# Side-chain swaps in a nanobody against a bacterial toxin

The target was a bacterial toxin, or possibly one domain of it. The binding site combined helix, strand and loop residues.

Target sequence: MKFEWDEAKNSVLKKTRNVCFEDVLVAMSEDRLLDVVPHHNQERYAHQKLFIVKIRAYVYYVPFVEDDEKIFLKNIIPSRKYQKYYTQEKSNG

Starting nanobody: EVQLLESGGGLVQPGGSLRLSCAASGRIDSNFALAWFRQAPGKERELVSEIDLDGGLYYADSVKGRFTISRDNSKNTLYLQMNSLKPEDTAVYYCNAEDYGTNPIKDYWGQGTLVTVSS

In the starting model, the toxin's Arg80 met the nanobody's Glu50, Asn96 and Glu98. CDR2 lay against the toxin's Arg17, Tyr61, Ile77, Pro78 and Lys81, while CDR3 reached its Tyr58 and Pro78. Numbering runs sequentially along each chain, without an antibody scheme.

All structures and binding effects here were predicted by a model, and none is an experimental finding. Each mutant was made from and compared with the reference, meaning the best design up to that point. Every swap was in the nanobody.

## 1. Positions 50 and 98

The first mutant changed glutamate 50 to glutamine and glutamate 98 to tyrosine. Both glutamates had formed salt bridges with the toxin's Arg80. With these swaps, the predicted interface became weaker, and no reliable pose emerged. Removing negative charge around Arg80 was a plausible cause, though neither swap could be blamed individually.

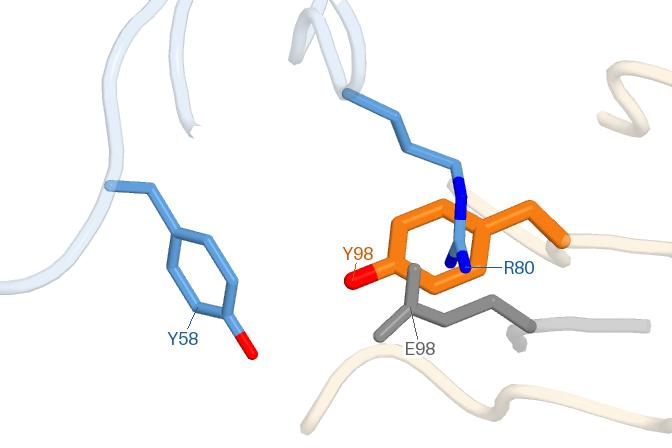
Glutamate 98 to tyrosine near the toxin's Tyr58 and Arg80, with the old side chain gray, the new one orange and target residues blue. The close-ups each come from a single predicted structure, whose polar contacts are dashed; the description keeps to bonds found in a majority of the models.

## 2. Positions 54 and 100

Here aspartate 54 went to leucine and tyrosine 100 to phenylalanine. The aspartate, in CDR2, had rested on the toxin's Ile77, and the tyrosine, in CDR3, on its Pro78. The pair's computed effect was to weaken binding. The nanobody could not be placed with confidence, so no contacts were available to explain why.

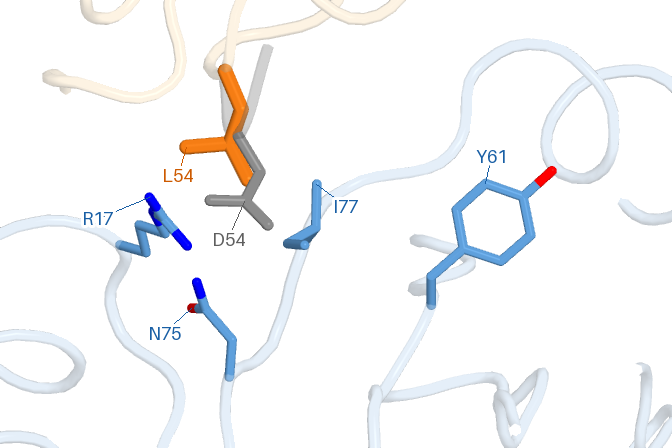
Aspartate 54 to leucine, with the toxin's Arg17, Tyr61, Asn75 and Ile77.

## 3. Position 54

Aspartate 54 to leucine was then made alone, again at the contact with the toxin's Ile77. This mutant was expected to bind less avidly than the reference, and its pose was also uncertain. Leucine would seem a natural neighbor for isoleucine, but that match was evidently insufficient in this background.

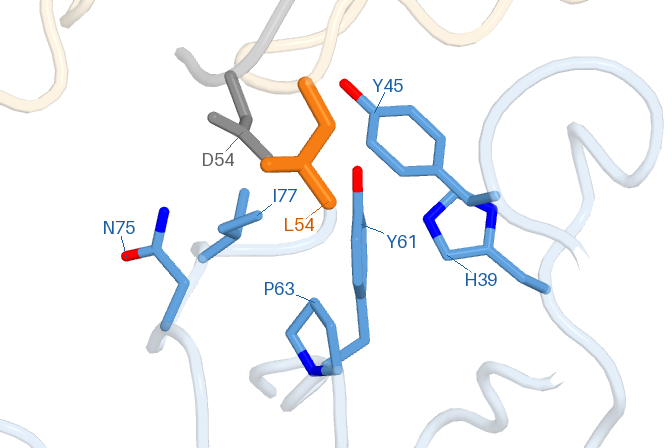
Aspartate 54 to leucine, with toxin residues including Tyr45, Tyr61 and Ile77.

## 4. Positions 54 and 98

This mutant combined aspartate 54 to leucine, beside the toxin's Ile77, with glutamate 98 to arginine, at a salt bridge to its Arg80. The modelled interface became much stronger, and the mutant took over as the reference.

Leu54 lay against Ile77, while Arg98 packed against Arg80 despite their like charges. The nanobody's Phe37 now touched Arg80 too, and its Glu50 gained a hydrogen bond to that residue's backbone. Since Leu54 alone had lost ground, Arg98 made the difference in this background. Arginines can stack when nearby carboxylates offset their charge, which may have helped Arg80 settle here.

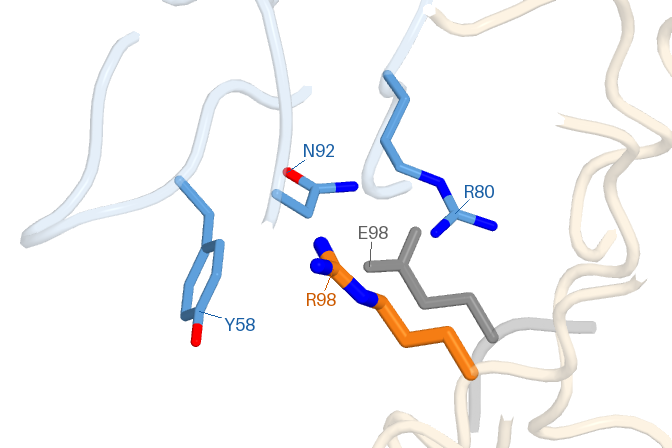
Glutamate 98 to arginine, with the toxin's Tyr58, Arg80 and Asn92.

## 5. Position 100

Next came tyrosine 100 to aspartate, at the ring that covered the toxin's Pro78. The predicted effect was to weaken binding sharply, leaving no dependable pose. Aromatic rings pack well on proline, and a short, charged side chain probably could not replace that surface.

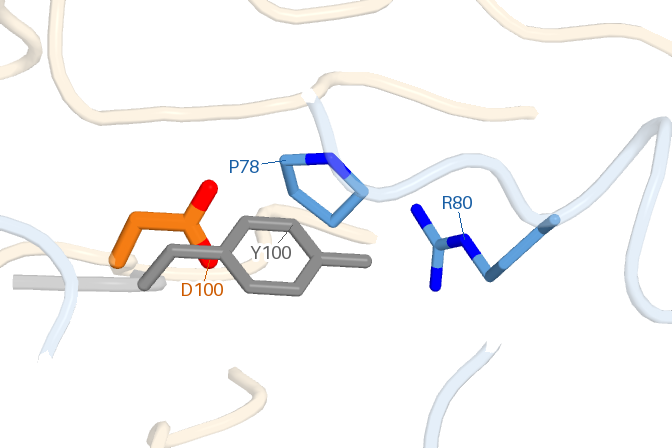
Tyrosine 100 to aspartate, laid onto the earlier design's pose, with the toxin's Pro78 and Arg80.

## 6. Positions 99 and 100

Aspartate 99 to arginine was paired with tyrosine 100 to phenylalanine. The aspartate had no persistent toxin contact, whereas the tyrosine sat on the toxin's Pro78. The mutant was predicted to bind about as avidly as the reference, which was retained.

Arg99 found no lasting partner, and Phe100 touched the toxin's Arg17 as well as Pro78. The nanobody's Gly101 gained a backbone-to-backbone hydrogen bond with the toxin's Thr16, but its Asp107 lost a salt bridge to Arg80. Gains and losses may have cancelled.

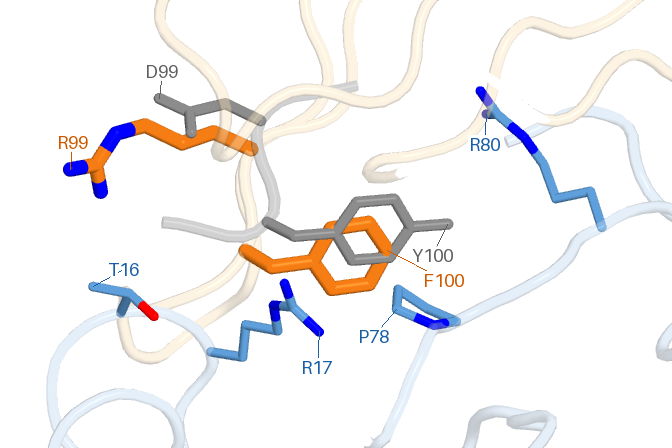
Tyrosine 100 to phenylalanine and aspartate 99 to arginine, with the toxin's Thr16, Arg17, Pro78 and Arg80.

## 7. Positions 98 and 105

The swaps were arginine 98 to leucine and isoleucine 105 to valine, at residues touching the toxin's Arg80 and Tyr58, respectively. Under them, the computed interface became far weaker, with no trustworthy pose. Losing the arginine pairing was a reasonable suspect, but the valine's share could not be separated.

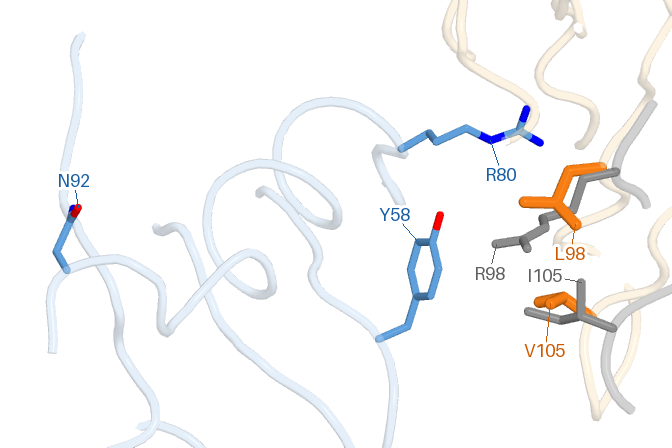
Arginine 98 to leucine and isoleucine 105 to valine, with the toxin's Tyr58, Arg80 and Asn92.

## 8. Position 99

Aspartate 99 to arginine was now made by itself, at a CDR3 position with no regular toxin partner. Its modelled effect was to strengthen binding, and this mutant became the reference.

Arg99 still made no sustained contact. The neighboring Arg98 gained a hydrogen bond to the backbone of the toxin's Gly93, while the nanobody's Asp107 lost its bridge to Arg80. The benefit was presumably indirect, through loop shape or overall charge. Comparison with mutant 6 suggested that phenylalanine at 100 had offset it.

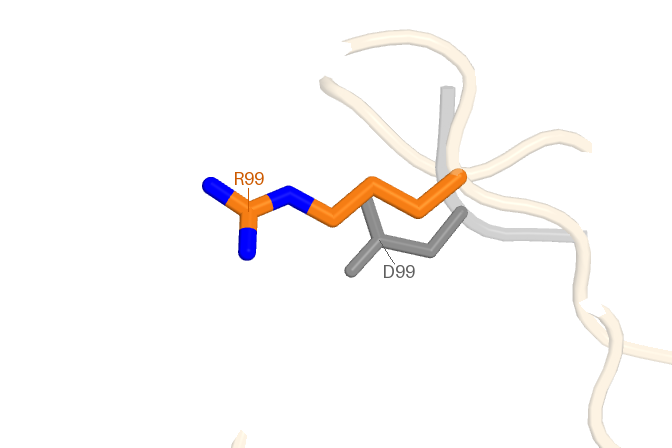
Aspartate 99 to arginine, with no toxin residue close enough to be drawn.

## 9. Position 31

In CDR1, asparagine 31 went to serine, at a contact with the toxin's helical Thr16. This mutant was expected to bind far less avidly than the reference and had no well-defined pose. So modest a contact hardly explained the loss, and the asparagine may also have supported its own loop.

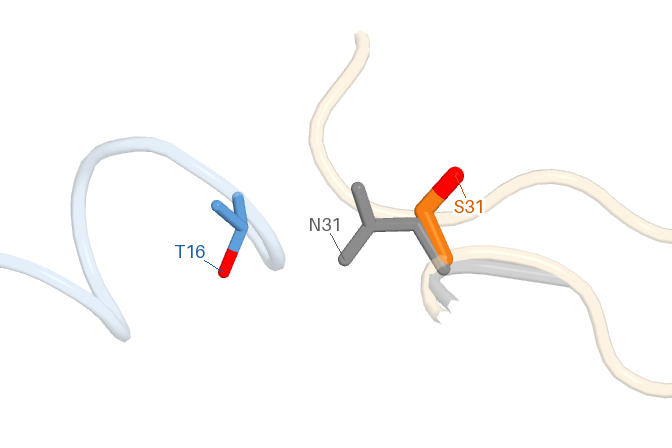
Asparagine 31 to serine, laid onto the earlier design's pose, with the toxin's Thr16.

## 10. Position 105

The next swap was isoleucine 105 to alanine, where CDR3 leaned on the toxin's Tyr58. The predicted interface became stronger, and the alanine was carried into the new reference.

Ala105 kept the contact and added a hydrogen bond from its backbone to that tyrosine. The nanobody's Asp107 regained its salt bridge with Arg80, while Arg98 let go of the toxin's Gly93. The smaller side chain probably allowed the backbone to approach more closely.

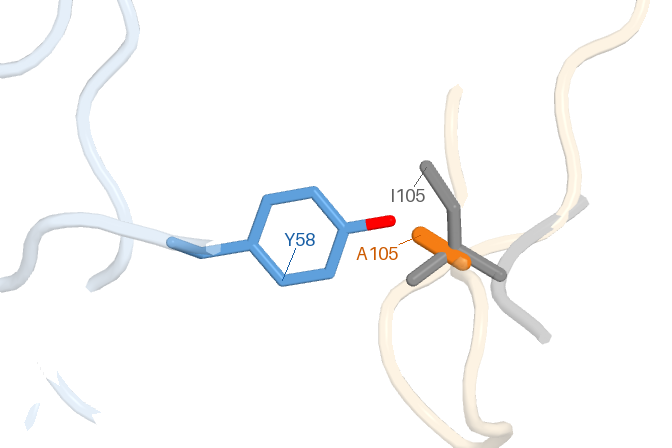
Isoleucine 105 to alanine, with the toxin's Tyr58.

## 11. Position 54

Leucine 54, lying against the toxin's Ile77, went to phenylalanine. The computed effect was to leave binding essentially as it was, so leucine stayed. The ring reached the toxin's Tyr45 as well as Ile77. The nanobody's Glu44 and Arg98 also engaged the toxin's tail, at Lys90 and Gly93 respectively. There seemed to be room for a ring, but the added contacts brought no clear advantage.

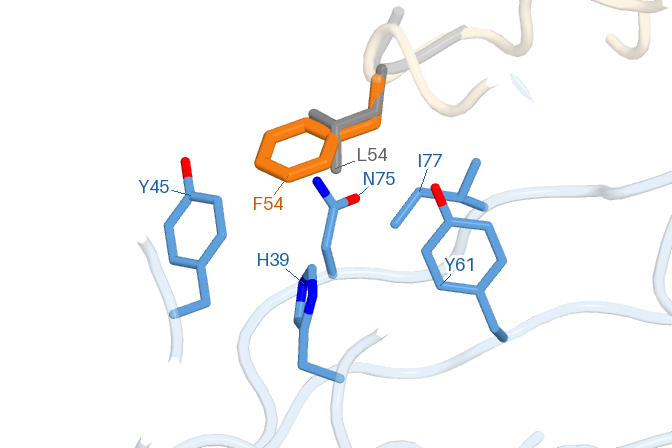
Leucine 54 to phenylalanine, with toxin residues including Tyr45, Tyr61 and Ile77.

## 12. Position 101

This mutant changed glycine 101 to proline, where CDR3 only grazed the toxin's Thr16, Arg17 and Asn18. It was predicted to bind much less avidly than the reference. Pro101 packed against Arg17, but the nanobody's Tyr100 lost a contact it had by then made with the toxin's Tyr58. Proline's restricted backbone probably distorted the loop and displaced its neighbor.

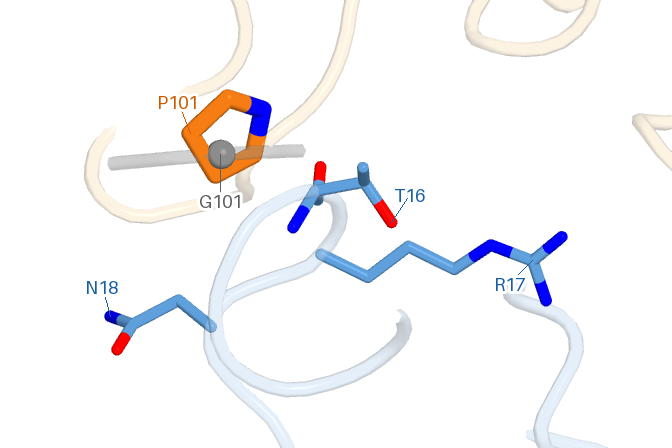
Glycine 101 to proline, with the toxin's Thr16, Arg17 and Asn18.

## 13. Position 50

Glutamate 50 to glutamine was tested alone. The glutamate had packed against the toxin's Arg80, formed a salt bridge with it and hydrogen-bonded to its backbone. The modelled interface became much weaker, and no convincing pose remained. Glutamine is nearly the same size and can still hydrogen-bond, which pointed to the missing charge.

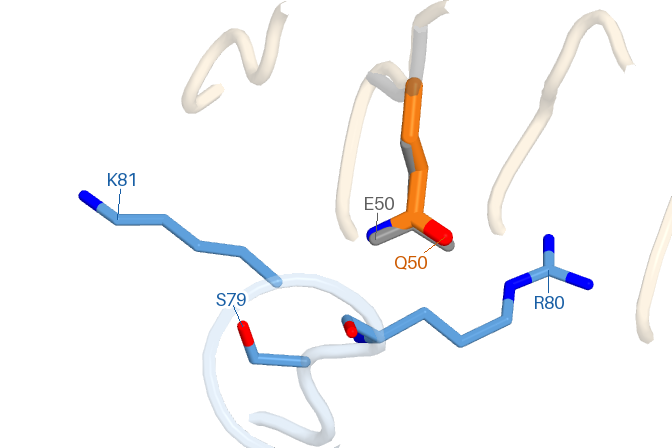
Glutamate 50 to glutamine, laid onto the earlier design's pose, with the toxin's Ser79, Arg80 and Lys81.

## 14. Position 50

The same partner of the toxin's Arg80 was changed again, this time glutamate 50 to leucine. The predicted effect was to weaken binding greatly, with no secure placement on the toxin. Leucine offered neither charge nor side-chain hydrogen bonds, so this result also fitted a need for the carboxylate.

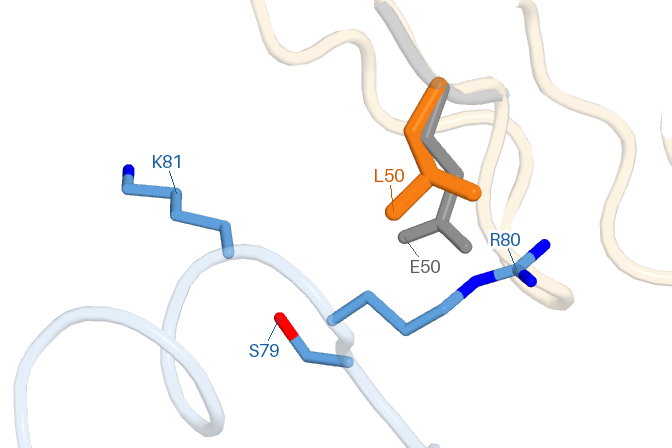
Glutamate 50 to leucine, laid onto the earlier design's pose, with the toxin's Ser79, Arg80 and Lys81.

## 15. Position 98

Arginine 98 to aspartate put an opposite charge where a like charge had lain against the toxin's Arg80. The mutant was expected to bind far less avidly than the reference, and its pose was unresolved. Aspartate may have been too short to pack there, or may have crowded negative charge near the nanobody's Glu50 and Asp107.

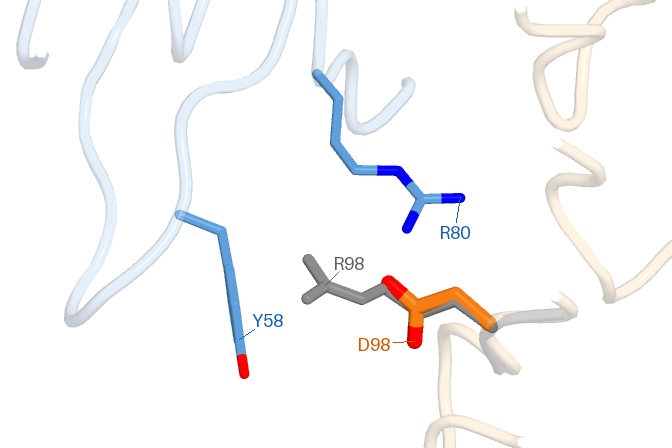
Arginine 98 to aspartate, laid onto the earlier design's pose, with the toxin's Tyr58 and Arg80.

## 16. Position 100

Here tyrosine 100, which spanned the toxin's Tyr58 and Pro78, went to leucine. Under this swap, the computed interface became far weaker. Leu100 still touched both residues, so the contacts alone did not account for it. Taken with the aspartate and phenylalanine mutants, the result suggested that a flat ring mattered most and the hydroxyl added something further.

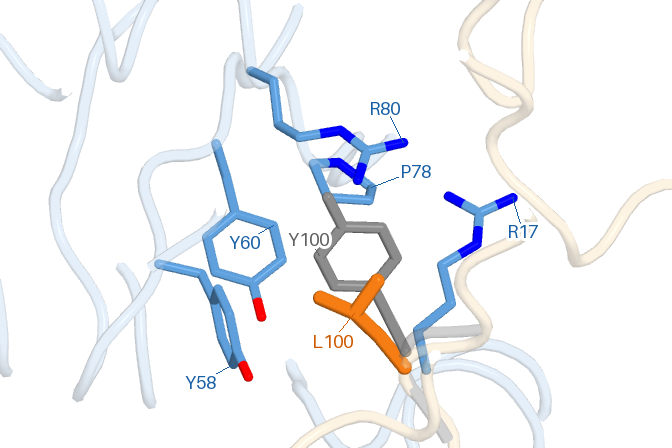
Tyrosine 100 to leucine, with toxin residues including Tyr58, Pro78 and Arg80.

## 17. Positions 53 and 58

Two CDR2 swaps came together, leucine 53 to aspartate and tyrosine 58 to leucine. The leucine had touched the toxin's Arg17 and Pro78, and the nanobody's Tyr58 had lain against the toxin's Lys81. Their modelled effect was to weaken binding severely.

Asp53 formed a salt bridge with Arg17 but left Pro78, while Leu58 lost Lys81 and merely brushed the toxin's Ser79. The bridge apparently could not repay the lost packing, though the cost could not be divided between the swaps.

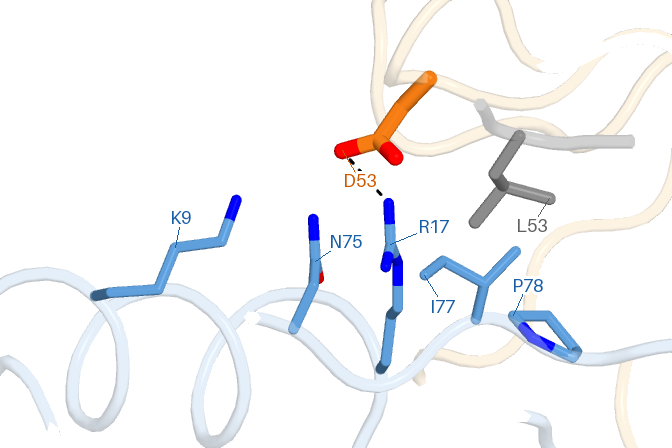
Leucine 53 to aspartate, with toxin residues including Arg17, Ile77 and Pro78.

## 18. Position 98

Arginine 98 to glutamate restored the starting residue at the contact with the toxin's Arg80. This mutant was predicted to bind much less avidly than the reference and yielded no reliable pose. Glutamate had bridged to Arg80 in the starting design, so the preference for arginine probably reflected the surrounding residues, Leu54 perhaps among them.

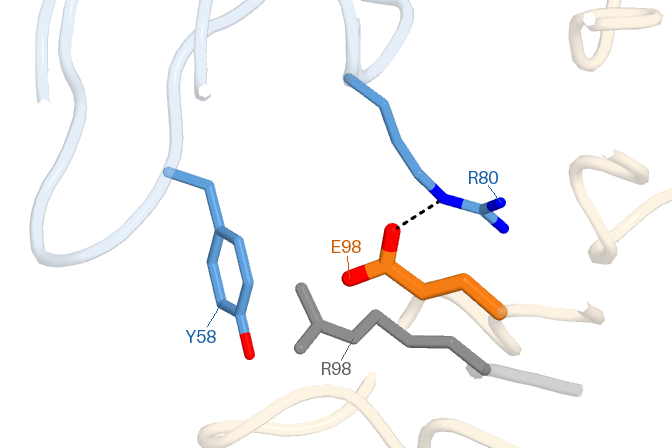
Arginine 98 to glutamate, with the toxin's Tyr58 and Arg80.

## 19. Position 52

In CDR2, aspartate 52 went to isoleucine. The aspartate had hydrogen-bonded to the toxin's Tyr61 and packed against both that residue and Ile77. The predicted interface became far weaker, and the pose was uncertain. Isoleucine's side chain could not make the hydrogen bond, and its branching may have fitted poorly.

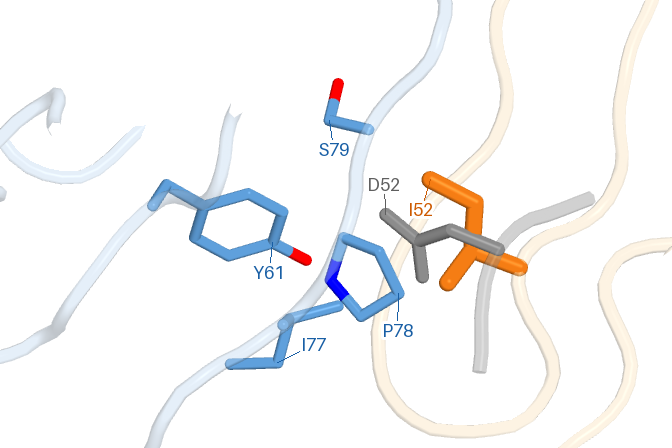
Aspartate 52 to isoleucine, laid onto the earlier design's pose, with the toxin's Tyr61, Ile77, Pro78 and Ser79.

## The best design and what the toxin wanted

Mutant 10 was the best overall, with a confidently modelled interface and much stronger predicted binding than the start. It carried aspartate 54 to leucine, glutamate 98 to arginine, aspartate 99 to arginine and isoleucine 105 to alanine.

Final nanobody: EVQLLESGGGLVQPGGSLRLSCAASGRIDSNFALAWFRQAPGKERELVSEIDLLGGLYYADSVKGRFTISRDNSKNTLYLQMNSLKPEDTAVYYCNARRYGTNPAKDYWGQGTLVTVSS

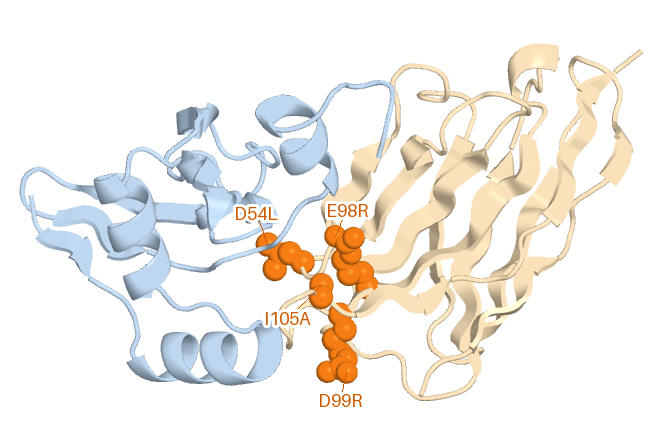
The final complex, with the toxin pale blue, the nanobody pale orange and side chains that differ from the start as orange spheres.

The predictions favored a binder built around the toxin's Arg80, with glutamate at 50 and, in this background, arginine at 98. The nanobody's Phe37, Leu47, Asn96 and Asp107 completed that pocket, although they were never varied.

Around the toxin's Pro78 and Tyr58, they favored tyrosine at 100 and a small alanine at 105. In CDR2, they favored keeping Asp52 for the toxin's Tyr61, and Leu53 and the nanobody's Tyr58 for packing, though those two were tested only together. Position 54 accepted leucine or phenylalanine beside the toxin's Ile77 in designs carrying Arg98. The nanobody's Asn31, Arg99 and Gly101 were also preferred despite little or no direct contact.

The predictions argued against neutralizing position 50, removing the ring at 100, stiffening 101 with proline, or putting an acid at 98 in the improved binder simply because an arginine lay opposite.